The surface covered by this nanobody was a patch of short strands, helices and loops on glycine cleavage system protein H from a gammaproteobacterium, where nonpolar side chains lay among acidic ones. All structures here were computed, so every effect on binding is a prediction rather than a measurement.

Target sequence: MPDRHSWLPSDRVYDSESYLWVKSEPDTEYLQVGIGSPAVESLGELAYLTLAEPGSQVVRGQSVGSMEAAKMTGDIVSPVSGTIVNRNESALENPRMVSTDPYGAGWLLAIEPLSWTTESSQLHDSDSLFELLPVDLRGQHNDA

Starting nanobody: EVQLVESGGGLVQAGGSLRLSCVASGIILRHSTMAWYRQPPGNERDWVATILGGMYSYADSVKGRFTVSRDNAKNTLYLQMNSLEPEDTATYYCWDEDSKIWGQGTLVTVSS

Predicted structure:
Amino acid sequence: MPDRHSWLPSDRVYDSESYLWVKSEPDTEYLQVGIGSPAVESLGELAYLTLAEPGSQVVRGQSVGSMEAAKMTGDIVSPVSGTIVNRNESALENPRMVSTDPYGAGWLLAIEPLSWTTESSQLHDSDSLFELLPVDLRGQHNDA
Amino acid sequence: EVQLVESGGGLVQAGGSLRLSCVASGIILRHSTMAWYRQPPGNERDWVATILGGMYSYADSVKGRFTVSRDNAKNTLYLQMNSLEPEDTATYYCWDEDSKIWGQGTLVTVSS
């Protein structure tokens, strides 16, 4: 039985309003940002992706891009404040990779955070996010 | 108990704008799939727009004219309707997919 941790990995945290993930590494100042599986399932396969340029300063809650997909359109709303230091140019050229590997090669942005200590308290681990999802998304991934 | 209360309907001339509100109680809107539907006189309810997380979709007949949004602090769902046409005349309902609850509706009449 697939573990829901493969659907919502435990090595990162999540924004409950956008289903974006944020992965912090202890030895770096950067945060990687991408979309989680609940958003991938809701959108369907991505056809178009836009992302803000490296060097942009952003605040938590600011739109930093968009996704157009078969079922829905999504705004990419930054879950953290800081400076965009990199973006996934491969994903811009092939948005499908965001849909097929959202936790790996399908990452979106790298951000040097401004207020991580404060803003990380607004994010959820995988178990907490799961309990906040709409019923129809959870029903496909209920584990014992 | 979940309750959804729509407001903001009224009479407007073609080309005009209205903003509908749906105030929710008994649920947290940002954690639910929410939608707007409309029922033209003598017809069935038609889907208008859906919002879930930062994601949204619109019926083709309203794309570019209507915008769904929400204010999480007020637990309120909005539908901004611009460039209204007589064919937009309907009772508008908000819908919570999780609880399967409708609001009571707000009437929009667009005159030519």

Residues are numbered sequentially along each chain, not by an antibody convention. In the starting design, the binder's CDR2 loop lay along the target strand from Thr73 to Asp75, with binder Met55 among mostly nonpolar neighbors. From CDR1, Arg30 formed a salt bridge with target Glu17, and from CDR3, Asp98 met target Pro134 and Val135. Each mutant was made from the best design so far and compared with it.

The binder bearing Thr50 to Asn and Ser57 to Thr was predicted to engage the target far less tightly than the starting design. In CDR2, Ser57 had rested against target Met72, and Thr50 had grazed the same residue. The mutant could not be placed reliably on the target, so its contacts were unknown, and neither substitution could be singled out. Both were discarded.

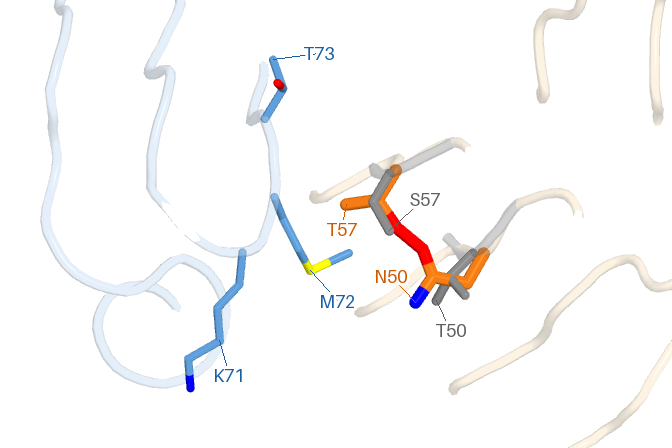
Thr50 to Asn and Ser57 to Thr are laid onto the earlier pose near target Lys71, Met72 and Thr73, with old side chains gray, new ones orange and target residues blue. Here and below, any dashes link polar atoms that lie close in one sampled model; only those that persist from model to model count as bonds in the text.

The next mutant carried Tyr56 to Ile, and its predicted affinity was sharply lowered. This CDR2 tyrosine had lain against target Thr73 and Asp75, hydrogen bonding to Asp75 and pairing its backbone with that of Thr73. With isoleucine, no dependable binding arrangement emerged. A short, branched side chain may have been a poor replacement for a flat ring spread over the strand, and tyrosine stayed.

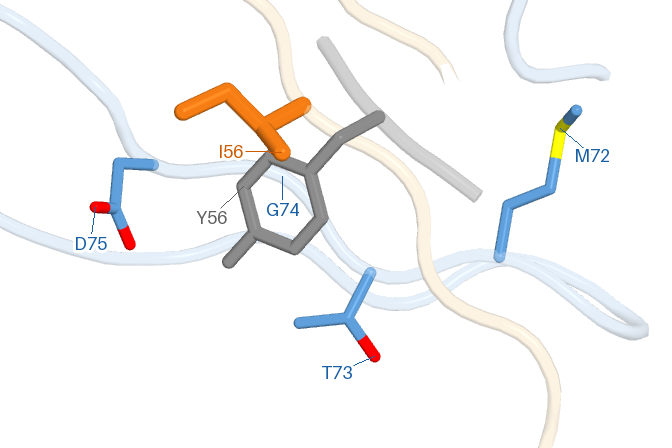
Tyr56 to Ile is shown beside target Met72, Thr73, Gly74 and Asp75.

Leu52 to Ile with Tyr56 to Trp was predicted to be favorable for binding. In CDR2, residue 52 kept its contact with target Pro134 and exchanged Tyr19 for Met72. Trp56 preserved the backbone bond to Thr73 and covered Gly74 as well as Thr73 and Asp75, although the hydrogen bond to Asp75 was lost. Beside the isoleucine result, this suggested that an aromatic face mattered more at position 56 than that bond did. The gain belonged to the pair, and both were carried forward.

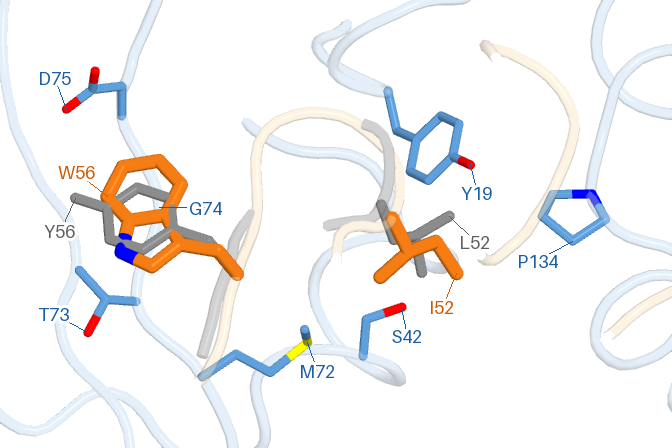
Leu52 to Ile and Tyr56 to Trp are shown with target Tyr19, Met72, Thr73, Gly74, Asp75 and Pro134.

Following Ser57 to Asn and Glu97 to Phe, the binder was expected to bind less tightly. Asn57 still touched target Met72 and added a hydrogen bond to the backbone of Lys71. In CDR3, Phe97 removed a negative charge from the vicinity of target Asp136 but found no lasting partner. Binder Met55 also lost touch with target Gly74. An added bond and the removal of a like charge were thus no guarantee of improvement, and the pair was dropped.

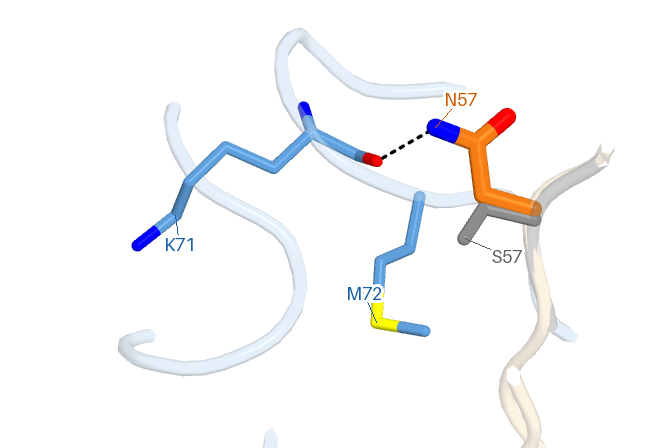
Ser57 to Asn is shown beside target Lys71 and Met72.

With His31 to Asn and Asp98 to Glu, the modeled binder bound much more weakly. In CDR1, Asn31 touched target Leu132 as histidine had. Asp98 had nestled against target Pro134 and Val135 and hydrogen bonded to the Val135 backbone, despite the like charge of Asp136 nearby. Glu98 kept only the packing against Val135. Its extra methylene may have carried the carboxylate past the backbone partner, although Asn31 could also have contributed. Neither was kept.

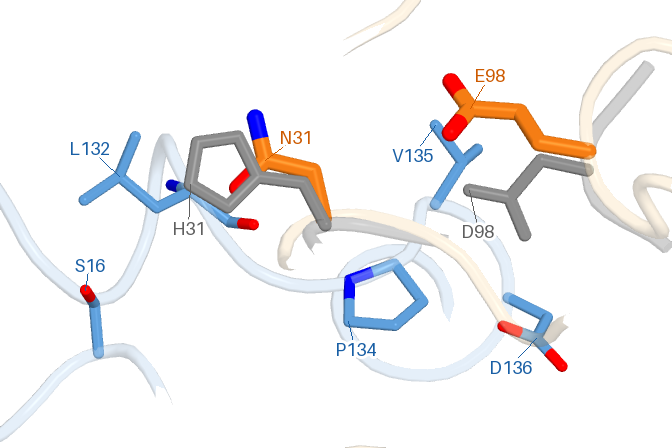
His31 to Asn and Asp98 to Glu are shown with target Leu132, Pro134, Val135 and Asp136.

The binder bearing Glu97 to Gln and Asp98 to Glu was predicted to engage the target far less tightly than the best design so far. Gln97 replaced a likely repulsion from target Asp136 with a hydrogen bond. However, Glu98 again lacked the Pro134 contact and the bond to Val135, and binder Met55 slipped away from target Gly74. The recurring loss cast suspicion on Glu98, and this mutant was also set aside.

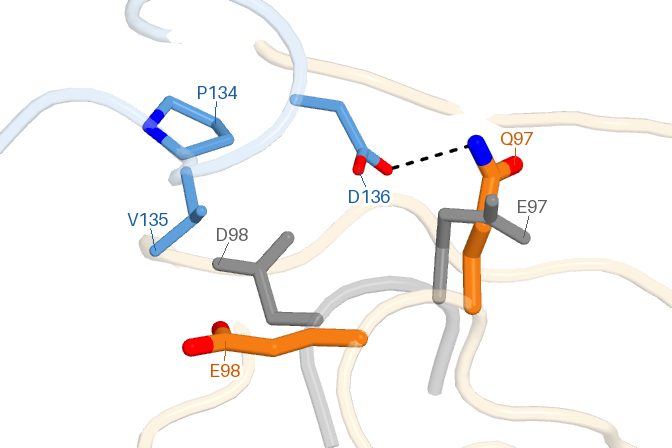
Glu97 to Gln and Asp98 to Glu are shown with target Pro134, Val135 and Asp136.

For Met55 to Arg with Asp98 to Pro, the computed affinity was greatly lowered. Met55 had fitted among target Tyr19, Ala39, Ser42, Leu43, Met72 and Gly74, a largely nonpolar setting in which a charge would probably be costly. Proline at 98 had no side-chain group to bond with the backbone of target Val135. The mutant's position on the target was uncertain, and either substitution might have been responsible. Both were rejected.

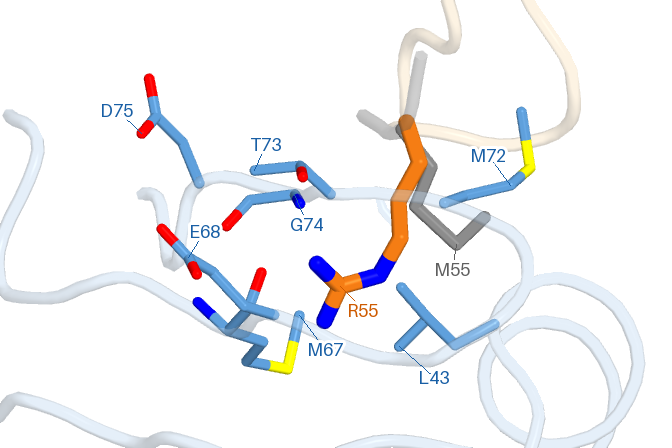
Met55 to Arg is laid onto the earlier pose near target Leu43, Met67, Glu68, Met72 and Gly74.

Ser57 to Leu, made alone, was predicted to be strongly unfavorable for binding. Serine had sat against target Met72, and although leucine might seem a natural partner for methionine, the mutant yielded no trustworthy complex. Its branched, nonpolar side chain may have fitted poorly at this spot. Serine was retained.

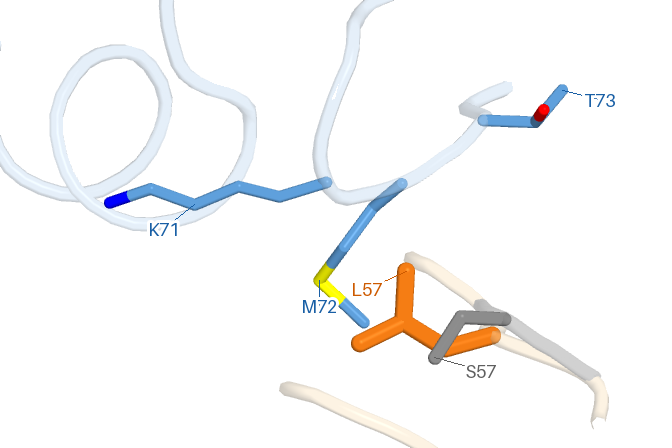
Ser57 to Leu is laid onto the earlier pose near target Lys71, Met72 and Thr73.

Following Thr33 to Ser and Gly53 to Glu, the binder was expected to bind far less tightly. Thr33 in CDR1 had only brushed target Pro134, while Gly53 in CDR2 lay at the fringe of Glu17 and Tyr19. The mutant's placement was again unresolved. A new carboxylate near target Glu17 could have been repelled, but its effect was not separated from that of Ser33. Neither substitution was adopted.

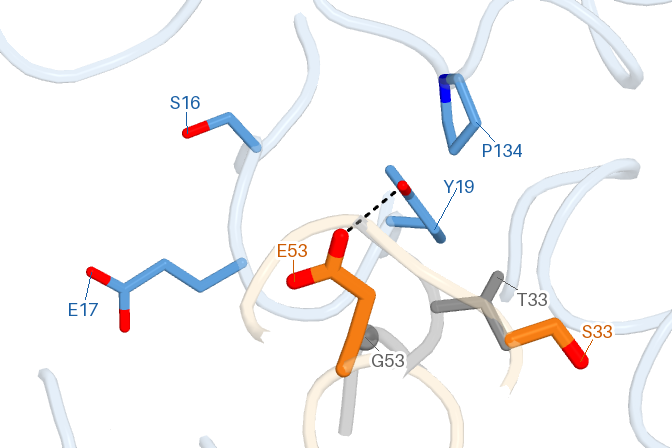
Thr33 to Ser and Gly53 to Glu are shown with target Ser16, Glu17, Tyr19 and Pro134.

With Asp98 to Tyr, the modeled binder bound much more weakly. Like glutamate, tyrosine touched target Val135 but lost both the bond to its backbone and the contact with Pro134. A new hydrogen bond from binder Ser57 to the backbone of target Lys71 did not compensate. This single substitution supported the inference that the short reach and bonding of aspartate outweighed any repulsion from target Asp136, and Asp98 stayed.

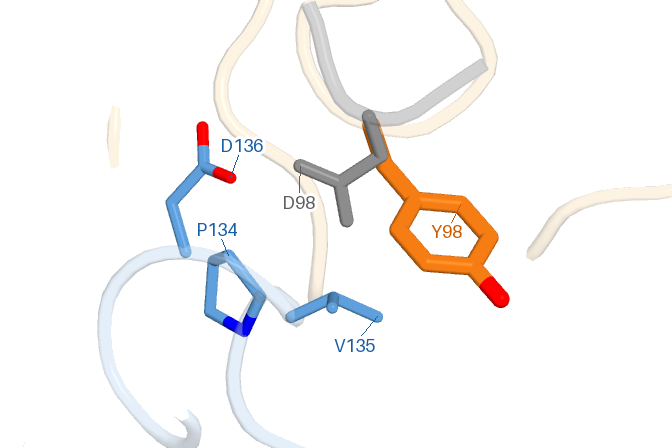
Asp98 to Tyr is shown with target Pro134, Val135 and Asp136.

The binder bearing Ser32 to Trp was predicted to engage the target far less tightly than the best design so far. At this CDR1 position, both side chains merely skimmed target Pro134, and binder Ile52 gained a contact with target Ser42. These contacts did not explain the large loss. The substitution was discarded.

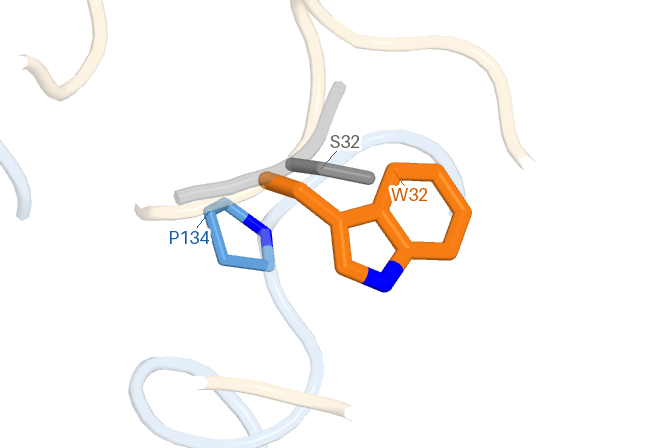
Ser32 to Trp is shown beside target Pro134.

For His31 to Tyr with Gly53 to Ala, the predicted affinity was raised. Tyr31 maintained the contact with target Leu132. Where glycine had hardly reached the surface, the methyl group of Ala53 settled against target Ser18 and Tyr19, plausibly filling a small gap. Binder Ile52 also regained Tyr19, and binder Asp98 no longer lay close to target Asp136. The credit could not be divided between the substitutions, and both entered the best design so far.

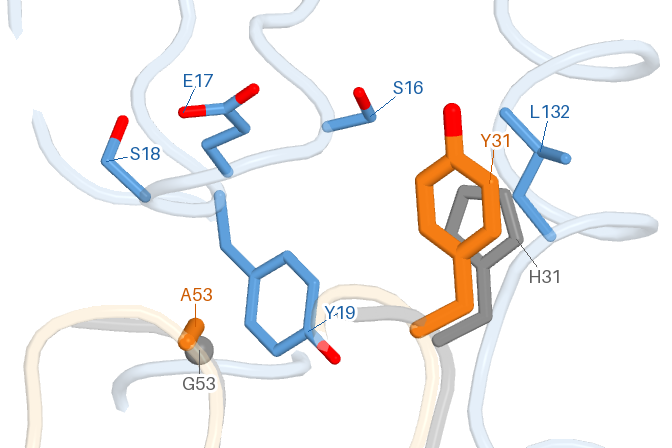
His31 to Tyr and Gly53 to Ala are shown with target Glu17, Ser18, Tyr19 and Leu132.

Gly54 to Thr was predicted to be favorable for binding. This CDR2 glycine had made backbone hydrogen bonds with target Glu17 and Asp75. Threonine gave up the first and kept the second, while packing against Ser18 and Val77 and adding a side-chain bond to the Asp75 backbone. Its methyl and hydroxyl groups apparently suited a site that offered both a nonpolar surface and a polar partner. Thr54 was carried forward.

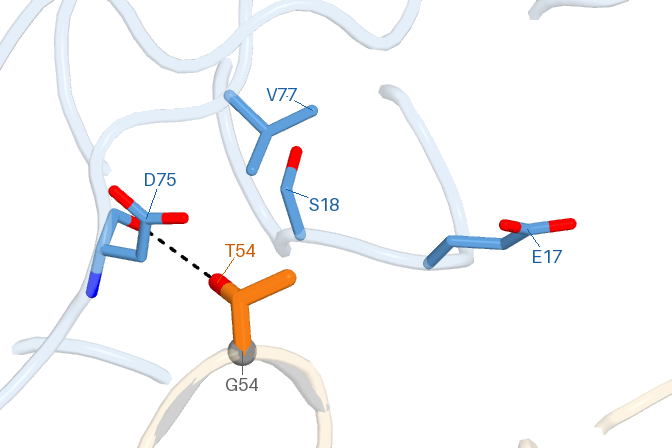
Gly54 to Thr is shown with target Glu17, Ser18, Asp75 and Val77.

Following Thr54 to Ile and Ser57 to Lys, the binder was expected to bind less tightly. Ile54 touched target Ser18 and Asp75 and preserved the backbone pairing, but lost the Val77 contact and, having no hydroxyl, the additional bond to Asp75. Lys57 still met target Met72, whereas binder Thr50 no longer did. The result was consistent with a role for the threonine hydroxyl, though it did not isolate one. Both substitutions were dropped.

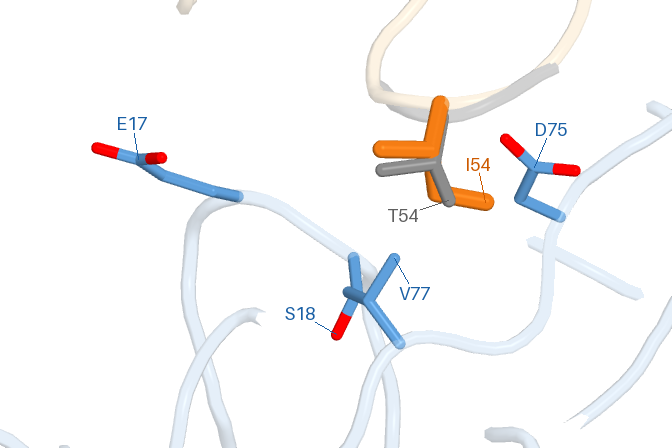
Thr54 to Ile is shown with target Glu17, Ser18, Asp75 and Val77.

With Arg30 to Ser and Ala53 to Ile, the modeled binder bound more weakly. Arg30 had lain against target Glu17 and formed a salt bridge with it, whereas the short, neutral serine made no persistent contact. Ile53 reached Glu17 in addition to Ser18 and Tyr19. Loss of the charge pair was a plausible cause, although crowding by isoleucine could not be excluded. The pair was not kept.

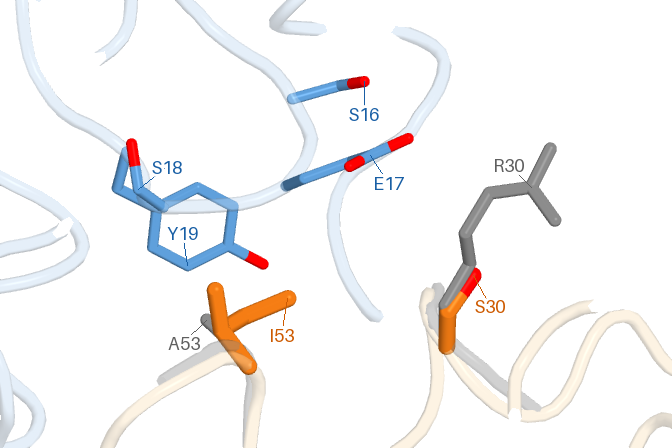
Arg30 to Ser and Ala53 to Ile are shown with target Glu17, Ser18 and Tyr19.

The binder bearing Glu97 to Lys was predicted to engage the target about as tightly as the best design so far. Glutamate had placed a like charge near target Asp136, while lysine packed against that residue and formed a salt bridge. Perhaps the pairing gained little because water competed for both charges. Glu97 remained.

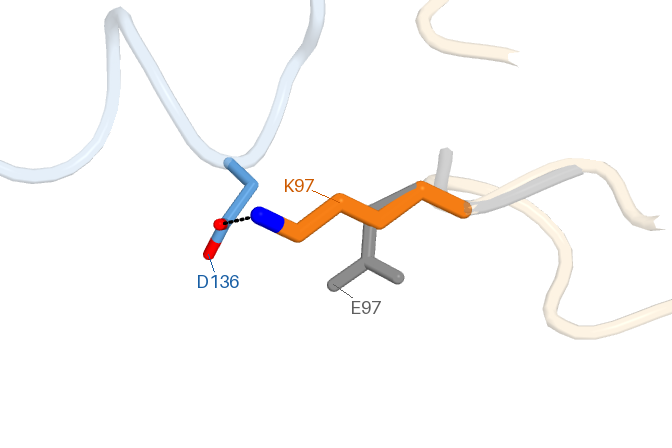
Glu97 to Lys is shown beside target Asp136.

The best design overall combined His31 to Tyr, Leu52 to Ile, Gly53 to Ala, Gly54 to Thr and Tyr56 to Trp. Its interface was modeled with confidence, and it was predicted to bind far better than the starting nanobody.

Final nanobody: EVQLVESGGGLVQAGGSLRLSCVASGIILRYSTMAWYRQPPGNERDWVATIIATMWSYADSVKGRFTVSRDNAKNTLYLQMNSLEPEDTATYYCWDEDSKIWGQGTLVTVSS

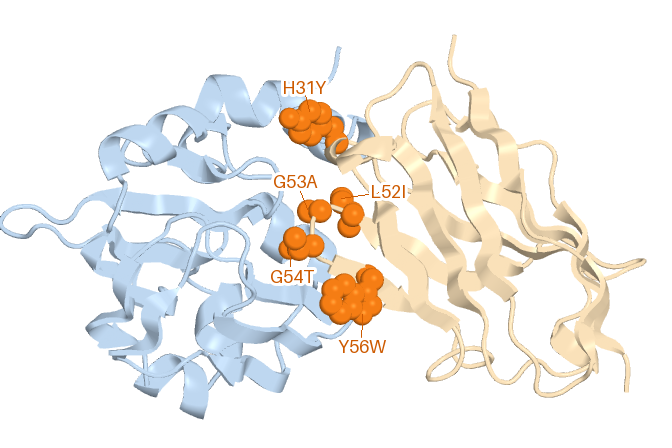
The whole final complex is shown with the target pale blue, the binder pale orange and the side chains that differ from the start as orange spheres.

The predictions favored an interface centered on the binder's CDR2, with its backbone paired to target Thr73 and Asp75. The preferred side chains were an aromatic ring at 56 over that strand, threonine at 54 to meet Val77 and bond with Asp75, and methionine at 55 among Tyr19, Leu43 and Met72. Nonpolar Ile52 and small Ala53 completed the packing around target Tyr19. On the flanks, the favored binder had Arg30 opposite Glu17, Tyr31 against Leu132, and the short Asp98 bonded to the backbone of Val135. Support for positions 30, 31, 52, 53 and 55 came only from paired substitutions.

The clearest things to avoid in the binder, according to the predictions, were tryptophan at 32, isoleucine at 56, leucine at 57 and tyrosine at 98. Every mutant that replaced Ser57 or Asp98 fared worse, as did those that put a charge at 53 or 55 alongside another substitution. Reversing the charge at 97 brought no predicted benefit, suggesting that this target rewarded close fit and backbone hydrogen bonds more than an extra charge pair with Asp136.